Engineer: The target is the molybdenum cofactor guanylyltransferase MobA from Gammaproteobacteria: MLQPTQTSWVILAGGQASRMGGKDKGLIELNQKPLIEHVIERLSSQTPRILINANRNQDAYRAFGFVFSDQFKDFPGPMGGIHAGLVHAETDWVGFVPCDSPQINTDLVERFCNAVK

The starting antibody Fv, numbered sequentially along each chain, is: VH: DVQLQESGPSLVKPSQTLSLTCSVTGDSITNNFWSWIRKFPGNRLEYMGYVQDDGSTYYNPSLKSRISITRDTSKNQYYLDLNSVTTEDTATYYCANLALDYWGQGTLVTVSA VL: DIVLTQSPATLSVTPGNSVSLSCRASQSVNILFHWYQQKSHESPRLLIKFISELESGIPSRFSGSGSGTDFTLSINSVETEDFGMYFCQQHNNGLYTFGGGTKLEIK

The predicted pose of the binder on its target:
């Protein structure tokens, strides 16, 4: 049975700045709290292994966890963050969540582990 | 490596505006959020606020009526203005990134008649 | 606001002995909790991030623990270079606060 400690969880905060200089989605506030902080609150109760993929504002994202960027040019778009996450994770099982989804389930990691039988 | 350096006057008179500059090297200020923090005599630290990558700001509520944090992206600098200072604003002022893992060297500002 | 209360205010120790520094939050905080060291005439230095994660370049004699409202910084076998001020810091809910500090001094 897969245990939560055998999984790593990557928050995808590599949302591109819009062509018009749009805000970084993970750092936009909902109820005076950055969206990424909402995601961290719901994940941190479930797993100690949280990583952040960010290609912009990386030093700001370091306030919220371990940060890595897309490192492989052969993986454009969302696949770049997923590939880099698989490289940086120290576990065989890696989950991915978007940084702008503050409503993720508090039993997400448990459901994932139960599904991987 | 990112380096931060504070500059500005070391002495300011009461009721004046305290104005400081943080010069950033090793990265563009548009790639990060940038903070001001101060340390009072007696070793108490106070987080003052930050400026975002797009120029938007957050201010500590205790300072909100007096503080302004701005930037000049062409100079790669950001600034602190603290209005209507009193002797209680005497402190060492630091610039730092949002994660507070890079700090400037600090500059002592004394508010005295 | 979340108030961080550090104790003791001053801790005198002989080099080679181990110590623990306490930080208590006025309400429960999540993992956005960190420890800083500030030696005389230096800027604050991040020691421990996210309660227990050792910052790169920090000696392994430092460790952090705790949850909820009670947090501890431990220094195993204090060295002379460790004397100075220690601060806890949190930024839950976008509100950045520091503890009042503990001064670690030679006994």
């Amino acid at each position: 049975m897969l245990q939560p400690t055998q999984t790593s969880w990557v928050i995808l905060a590599g949302g591109q700045a819009s062509r018009m200089g749009g805000k970084d989605k993970g750092l936009i506030e909902l109820n005076q709290k950055p969206l990424i902080e909402h995601v961290i609150e719901r994940l941190s109760s479930q797993t100690p292994r949280i990583l952040i993929n960010a290609n912009r504002n990386q030093d700001a994202y370091r306030a919220f966890g371990f940060v890595f960027s897309d490192q492989f040019k052969d993986f454009p778009g969302p696949m770049g963050g997923i590939h880099a996450g698989l490289v940086h994770a120290e576990t065989d099982w890696v989950g991915f969540v978007p940084c702008d989804s503050p409503q993720i389930n508090t039993d997400l990691v448990e459901r994932f582990c139960n599904a991987v039988k | 490596d990112v380096q931060l350096q504070e500059s500005g006057p070391s002495l300011v008179k009461p009721s004046q505006t305290l104005s400081l500059t943080c010069s950033v090297t090793g990265d563009s200020i548009t790639n990060n959020f940038w903070s001001w923090i101060r340390k009072f005599p007696g070793n108490r630290l106070e987080y003052m606020g930050y400026v975002q990558d797009d120029g938007s700001t957050y201010y500590n509520p205790s300072l909100k009526s007096r503080i302004s944090i701005t930037r000049d992206t062409s100079k790669n600098q950001y600034y602190l203005d603290l209005n209507s200072v009193t002797t209680e604003d005497t402190a060492t002022y630091y610039c730092a990134n949002l994660a507070l893992d890079y700090w400037g060297q600090g500059t002592l500002v004394t508010v005295s008649a | 606001d979340i108030v961080l209360t550090q104790s003791p205010a001053t801790l005198s120790v002989t080099p080679g002995n181990s110590v623990s520094l306490s930080c208590r939050a006025s309400q429960s905080v999540n993992i956005l909790f960190h420890w800083y060291q500030q030696k005389s005439h230096e800027s604050p230095r991040l020691l421990i991030k996210f309660i227990s994660e050792l910052e790169s370049g920090i000696p392994s004699r430092f460790s952090g623990s705790g949850s909820g409202t009670d947090f501890t910084l431990s220094i195993n076998s204090v060295e002379t270079e460790d004397f100075g001020m220690y601060f806890c810091q949190q930024h839950n809910n976008g509100l950045y606060t520091f503890g009042g500090g503990t001064k670690l001094e030679i006994k």

Analyst: All structures and binding effects here are computed predictions rather than measurements.

Engineer: What does light-chain H91R do? His91 packs against the target's Ala63 and Phe64 and hydrogen-bonds to the Ala63 backbone.

Analyst: It is predicted to strengthen binding and becomes the baseline. Arg91 gives up Ala63 but keeps Phe64 and forms a salt bridge with the target's Glu37. Its length and positive charge probably let it serve both the aromatic ring and the acid.

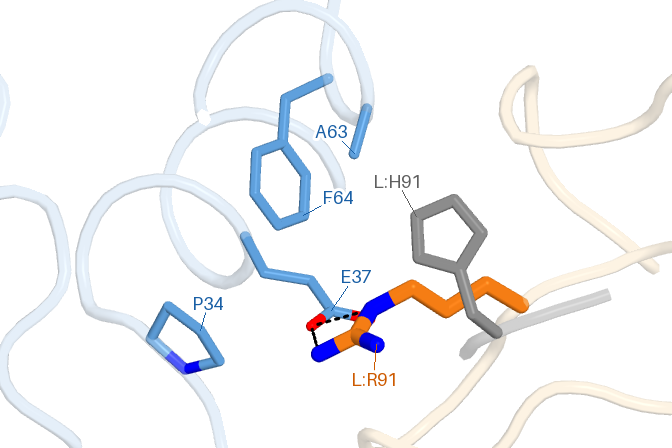
Light-chain H91R, old side chain gray and new orange, with the target's Glu37, Ala63 and Phe64 in blue. Dashes in these pictures mark polar contacts in a single prediction; the text counts only contacts that most of the models share.

Engineer: And light-chain R91F/N93D? Arg91 has that salt bridge, and Asn93 hydrogen-bonds to the target's Lys33.

Analyst: The modelled interaction gets much weaker. Phe91 packs on Glu37 and Phe64 but cannot pair charges. Asp93 bridges to Lys33, yet also sits near Glu37. Removing that acid's partner while adding a like charge is a plausible double cost.

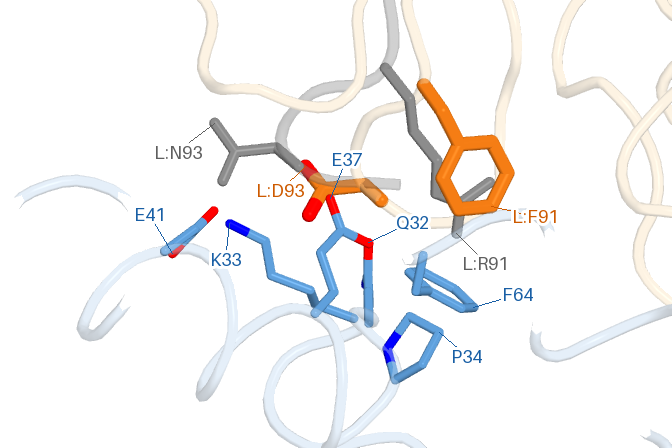
Light-chain R91F/N93D beside the target's Lys33, Glu37 and Phe64.

Engineer: What about heavy-chain D54E, where Asp54 forms a salt bridge with the target's Lys23?

Analyst: Predicted binding is essentially unchanged, so Asp54 stays. The longer Glu54 only grazes Lys23, which suggests that this bridge contributes little.

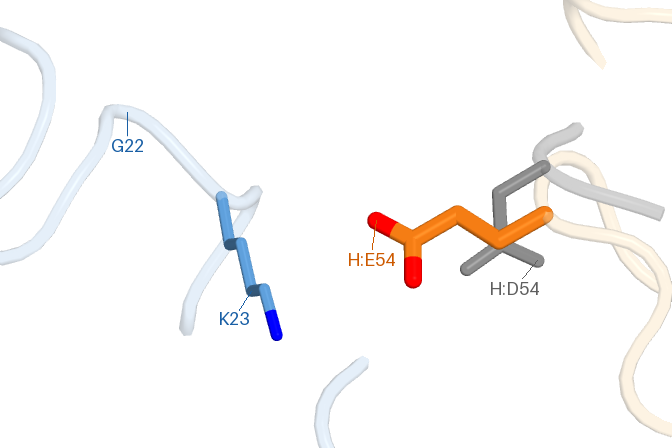
Heavy-chain D54E near the target's Lys23.

Engineer: Take heavy-chain N32D/F33Y. Asn32 hydrogen-bonds to the target's Asp59 and the Ala60 backbone, while Phe33 rests on Leu27 and Ala60.

Analyst: The pair is predicted to destabilize the complex. Tyr33 keeps the same packing, but Asp32 loses the hydrogen bonds and puts a negative charge beside Asp59. Heavy-chain Tyr102 also lets go of Asp59. Repulsion is the likelier cause, though neither change appears alone.

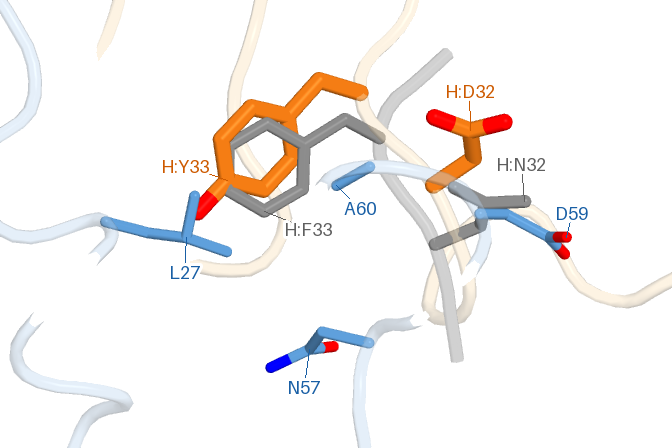
Heavy-chain N32D/F33Y with the target's Leu27, Asp59 and Ala60.

Engineer: How does heavy-chain N31G/S56A fare? Asn31 just brushes the target's Asn57, and Ser56 its Lys23.

Analyst: The modelled interaction stays about level, and the baseline stands. Gly31 still skims Asn57, Ala56 has no lasting contact, and heavy-chain Asp53 loses its hydrogen bond to Asn57. Both replaced side chains seem peripheral.

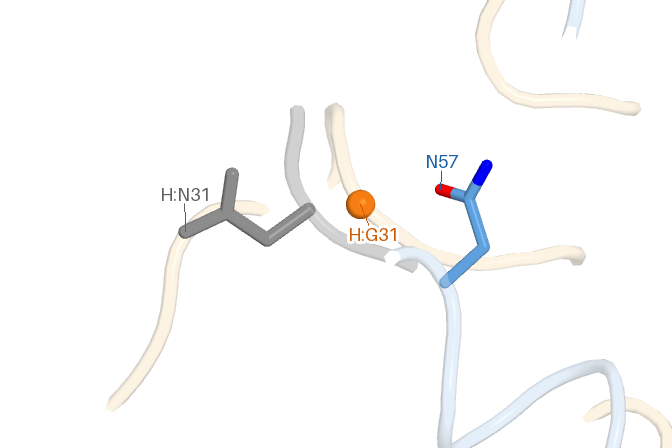
Heavy-chain N31G near the target's Asn57.

Engineer: Heavy-chain Tyr50 hydrogen-bonds to the target's Glu29. What happens with Y50R?

Analyst: There is no clear shift in predicted binding, so Tyr50 remains. Arg50 hardly reaches Glu29, and heavy-chain Tyr102 loses contact with the target's Asp59. A nearby opposite charge does not guarantee a salt bridge.

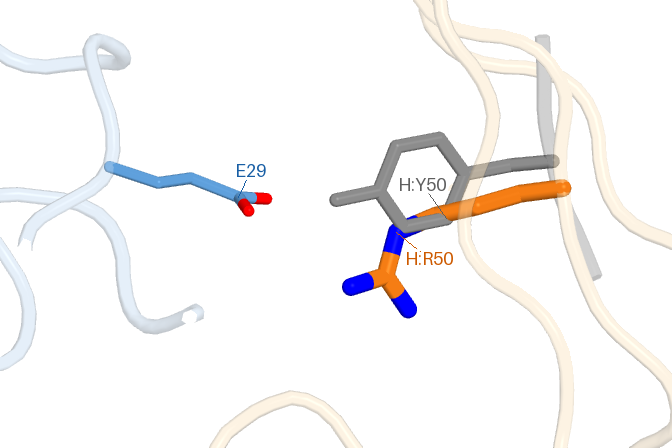
Heavy-chain Y50R near the target's Glu29.

Engineer: Consider heavy-chain N32R/Y58K. Asn32 bonds to the target's Asp59 and Ala60, and Tyr58 has no stable contact.

Analyst: This variant is predicted to stabilize the complex and becomes the baseline. Arg32 forms a salt bridge with Asp59, despite lying near the target's Arg62, and heavy-chain Asn97 gains a hydrogen bond to Asp59. Lys58 bridges to the target's Glu29 and hydrogen-bonds to its Gln32 backbone. Each pairs with an acid, so either or both could explain the gain.

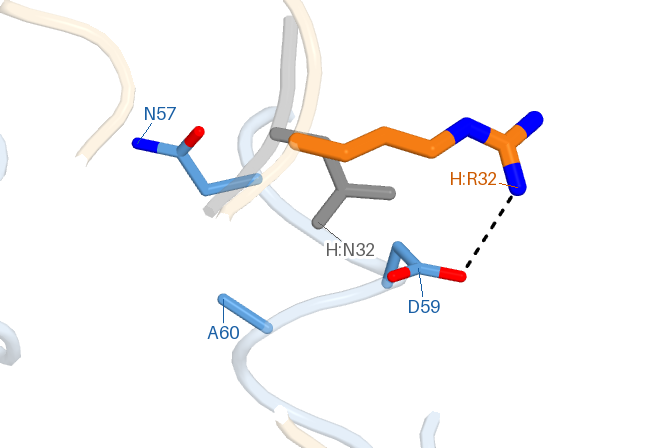
Heavy-chain N32R with the target's Asn57, Asp59 and Ala60.

Engineer: What of heavy-chain A99Y? Ala99 lies against the target's Arg62 and Ala63.

Analyst: The modelled interaction gets weaker. Tyr99 touches the same residues, but heavy-chain Leu98 comes off Ala63, and heavy-chain Tyr50 and Tyr102 lose their hydrogen bonds to the target. The ring probably needs more room than this helix face allows.

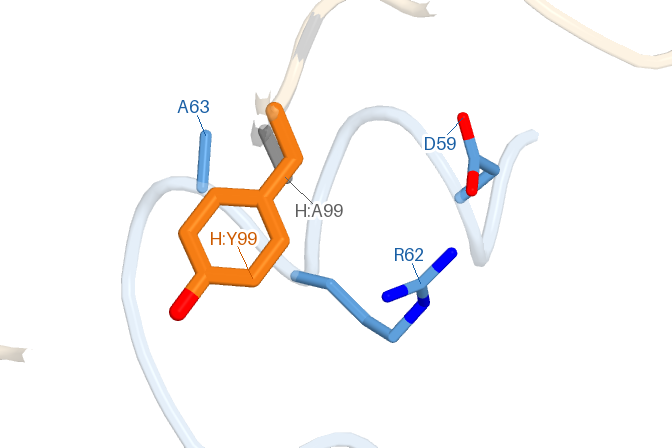
Heavy-chain A99Y against the target's Asp59, Arg62 and Ala63.

Engineer: And light-chain F50Y/G94V? Phe50 covers the target's Ala63, Phe64 and Gly65, and the Gly94 backbone hydrogen-bonds to its Glu37.

Analyst: Together they are predicted to weaken binding sharply. Tyr50 trades packing on Ala63 and Phe64 for the target's Phe66 and hydrogen bonds to the Arg62 and Gly65 backbones. Val94 scarcely meets Glu37, and contacts fall away on both chains. The hydroxyl may draw the ring off its hydrophobic patch, or valine may distort its loop; this variant cannot separate the two.

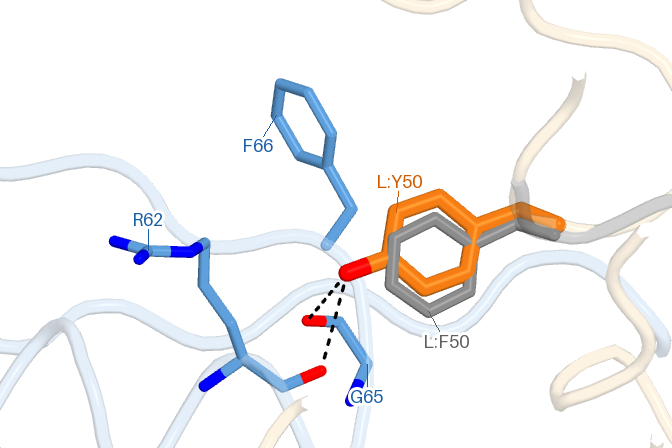
Light-chain F50Y, with the old binder laid onto the new pose, beside the target's Arg62, Gly65 and Phe66.

Engineer: In heavy-chain D53Y/N97L, Asp53 starts with a hydrogen bond to the target's Asn57, and Asn97 with one to its Asp59. What follows?

Analyst: Predicted binding weakens. Both bonds vanish, the replacements make only glancing contacts, and heavy-chain Tyr102 leaves Asp59. This polar surface seems to offer little to larger, more hydrophobic side chains, though either change could be responsible.

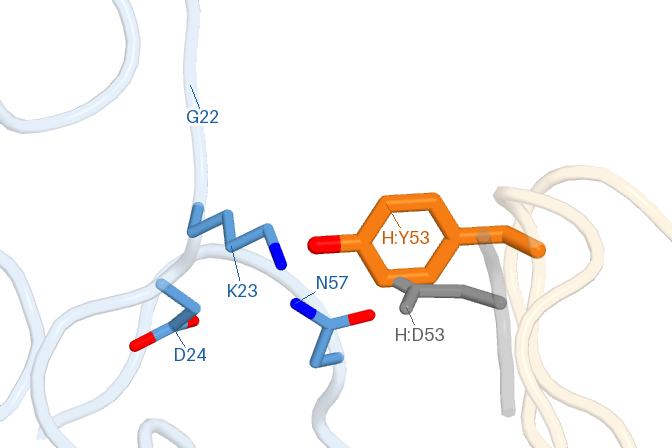
Heavy-chain D53Y near the target's Lys23, Asp24 and Asn57.

Engineer: How about heavy-chain K58R? Lys58 holds the target's Glu29 and the Gln32 backbone.

Analyst: The two are predicted to bind about equally, so Lys58 stays. Arg58 keeps both interactions and adds packing on Gln32. Either long, positive side chain appears to fit.

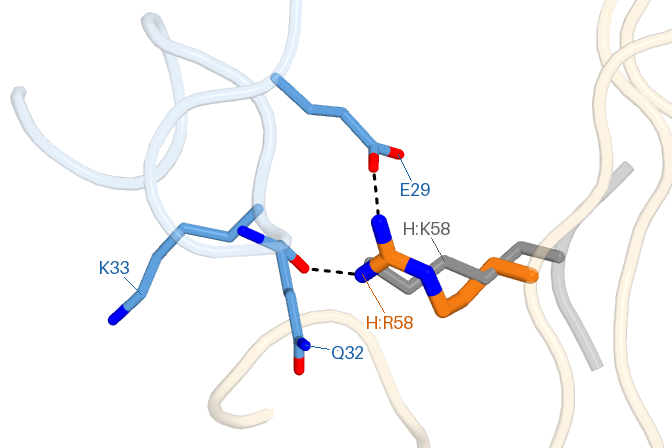
Heavy-chain K58R with the target's Glu29 and Gln32.

Engineer: Suppose heavy-chain N31R comes with light-chain R91Q. Asn31 skims the target's Asn57, while Arg91 engages its Glu37 and Phe64.

Analyst: That is predicted to destabilize the complex. Arg31 finds no consistent partner, and Gln91 loses the salt bridge and most of the packing. Heavy-chain Asp53 gains a bridge to the target's Arg56, but other contacts go. Losing Arg91 is the likelier cause, consistent with histidine and phenylalanine variants at that position.

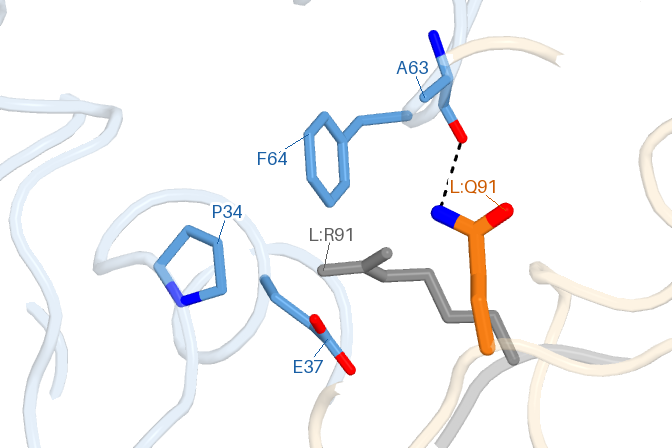
Light-chain R91Q with the target's Glu37, Ala63 and Phe64.

Engineer: What does light-chain G94R do by itself? Gly94 has that backbone hydrogen bond to the target's Glu37.

Analyst: It is predicted to weaken binding. Arg94 packs against the target's Gln32 without pairing with Glu37, and the backbone bond disappears, as it does with valine. Glycine's flexibility may be what permits that bond.

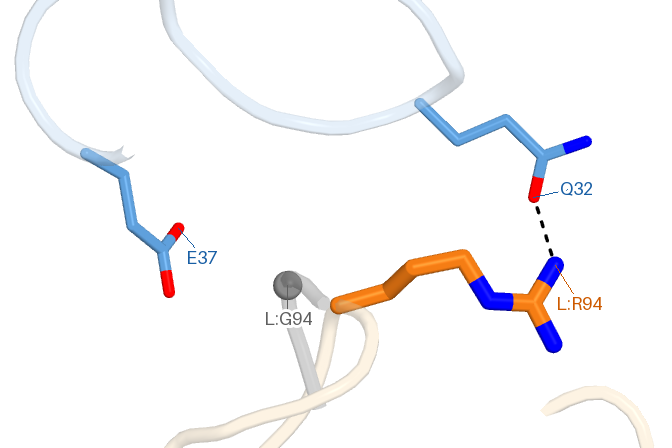
Light-chain G94R near the target's Gln32 and Glu37.

Engineer: And heavy-chain D54E with light-chain I31Y? Asp54 pairs with the target's Lys23, and Ile31 leans on its Ser44.

Analyst: The modelled interaction holds roughly steady, so neither is kept. Glu54 has no persistent contact. Tyr31 spreads over the target's Ile40, Ser44, Ile50 and Phe64 and hydrogen-bonds to the Phe64 backbone, but light-chain Leu32 loses Glu37 and Ile40. The new packing may simply replace the old.

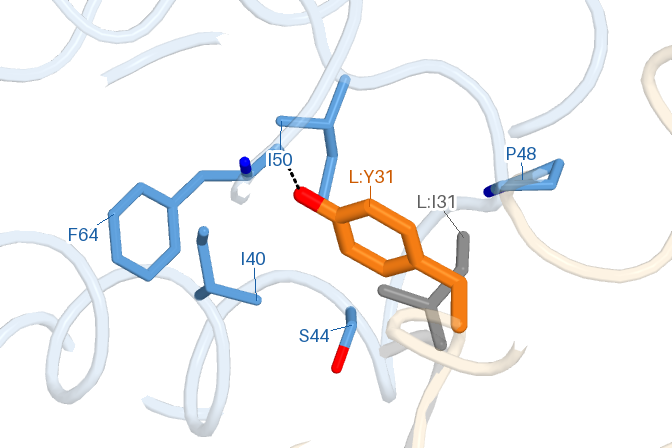
Light-chain I31Y with the target's Ile40, Ser44, Ile50 and Phe64.

Engineer: Heavy-chain Gln52 only brushes the target's Glu29. What does Q52R bring?

Analyst: Predicted binding hardly moves, and Gln52 stays. Arg52 does form a salt bridge with Glu29, but heavy-chain Lys58 already pairs with that acid, so a second partner may add little.

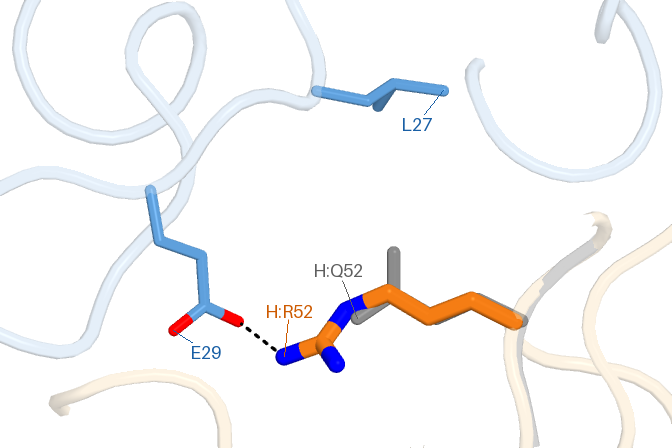
Heavy-chain Q52R with the target's Leu27 and Glu29.

Engineer: Which design comes out best overall?

Analyst: The one carrying light-chain H91R and heavy-chain N32R/Y58K. It is predicted to bind far more strongly than the start, with a confidently modelled interface: VH: DVQLQESGPSLVKPSQTLSLTCSVTGDSITNRFWSWIRKFPGNRLEYMGYVQDDGSTKYNPSLKSRISITRDTSKNQYYLDLNSVTTEDTATYYCANLALDYWGQGTLVTVSA VL: DIVLTQSPATLSVTPGNSVSLSCRASQSVNILFHWYQQKSHESPRLLIKFISELESGIPSRFSGSGSGTDFTLSINSVETEDFGMYFCQQRNNGLYTFGGGTKLEIK

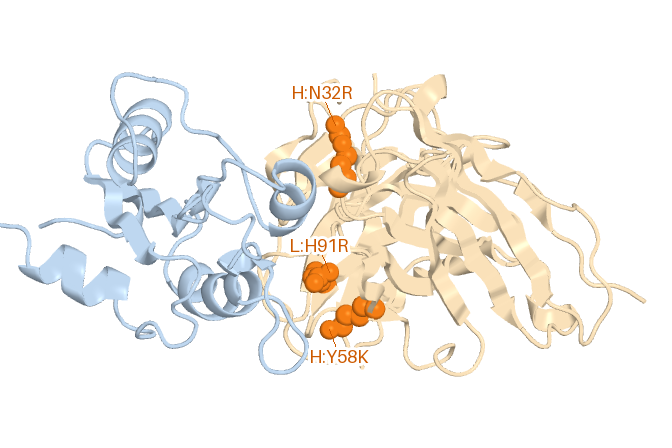
The final complex, target pale blue and binder pale orange, with side chains that differ from the start as orange spheres.

Engineer: So what does this target want from a binder?

Analyst: The predictions favor one well-placed positive side chain for each of three target acids: light-chain Arg91 for Glu37, heavy-chain Arg32 for Asp59, and lysine or arginine at heavy-chain 58 for Glu29. Only the benefit of Arg91 is shown in isolation.

Around these, they favor keeping hydrophobic packing: heavy-chain Phe33 and Leu98 on the target's Leu27, Ala60 and Ala63, and light-chain Leu32 and Phe50 around its Phe64. Heavy-chain Asp53, Asn97 and Tyr102 supply hydrogen bonds to the target's Asn57 and Asp59, and heavy-chain Asp101 pairs with its Arg62. Heavy-chain Ala99 is best left small, and light-chain Gly94 left as glycine.

They disfavor bulk at those two positions and, judging from paired changes, acids beside the target's Glu37 or Asp59 and a hydroxyl on light-chain Phe50. Extra arginines near Glu29 and changes near Lys23 bring no clear predicted gain.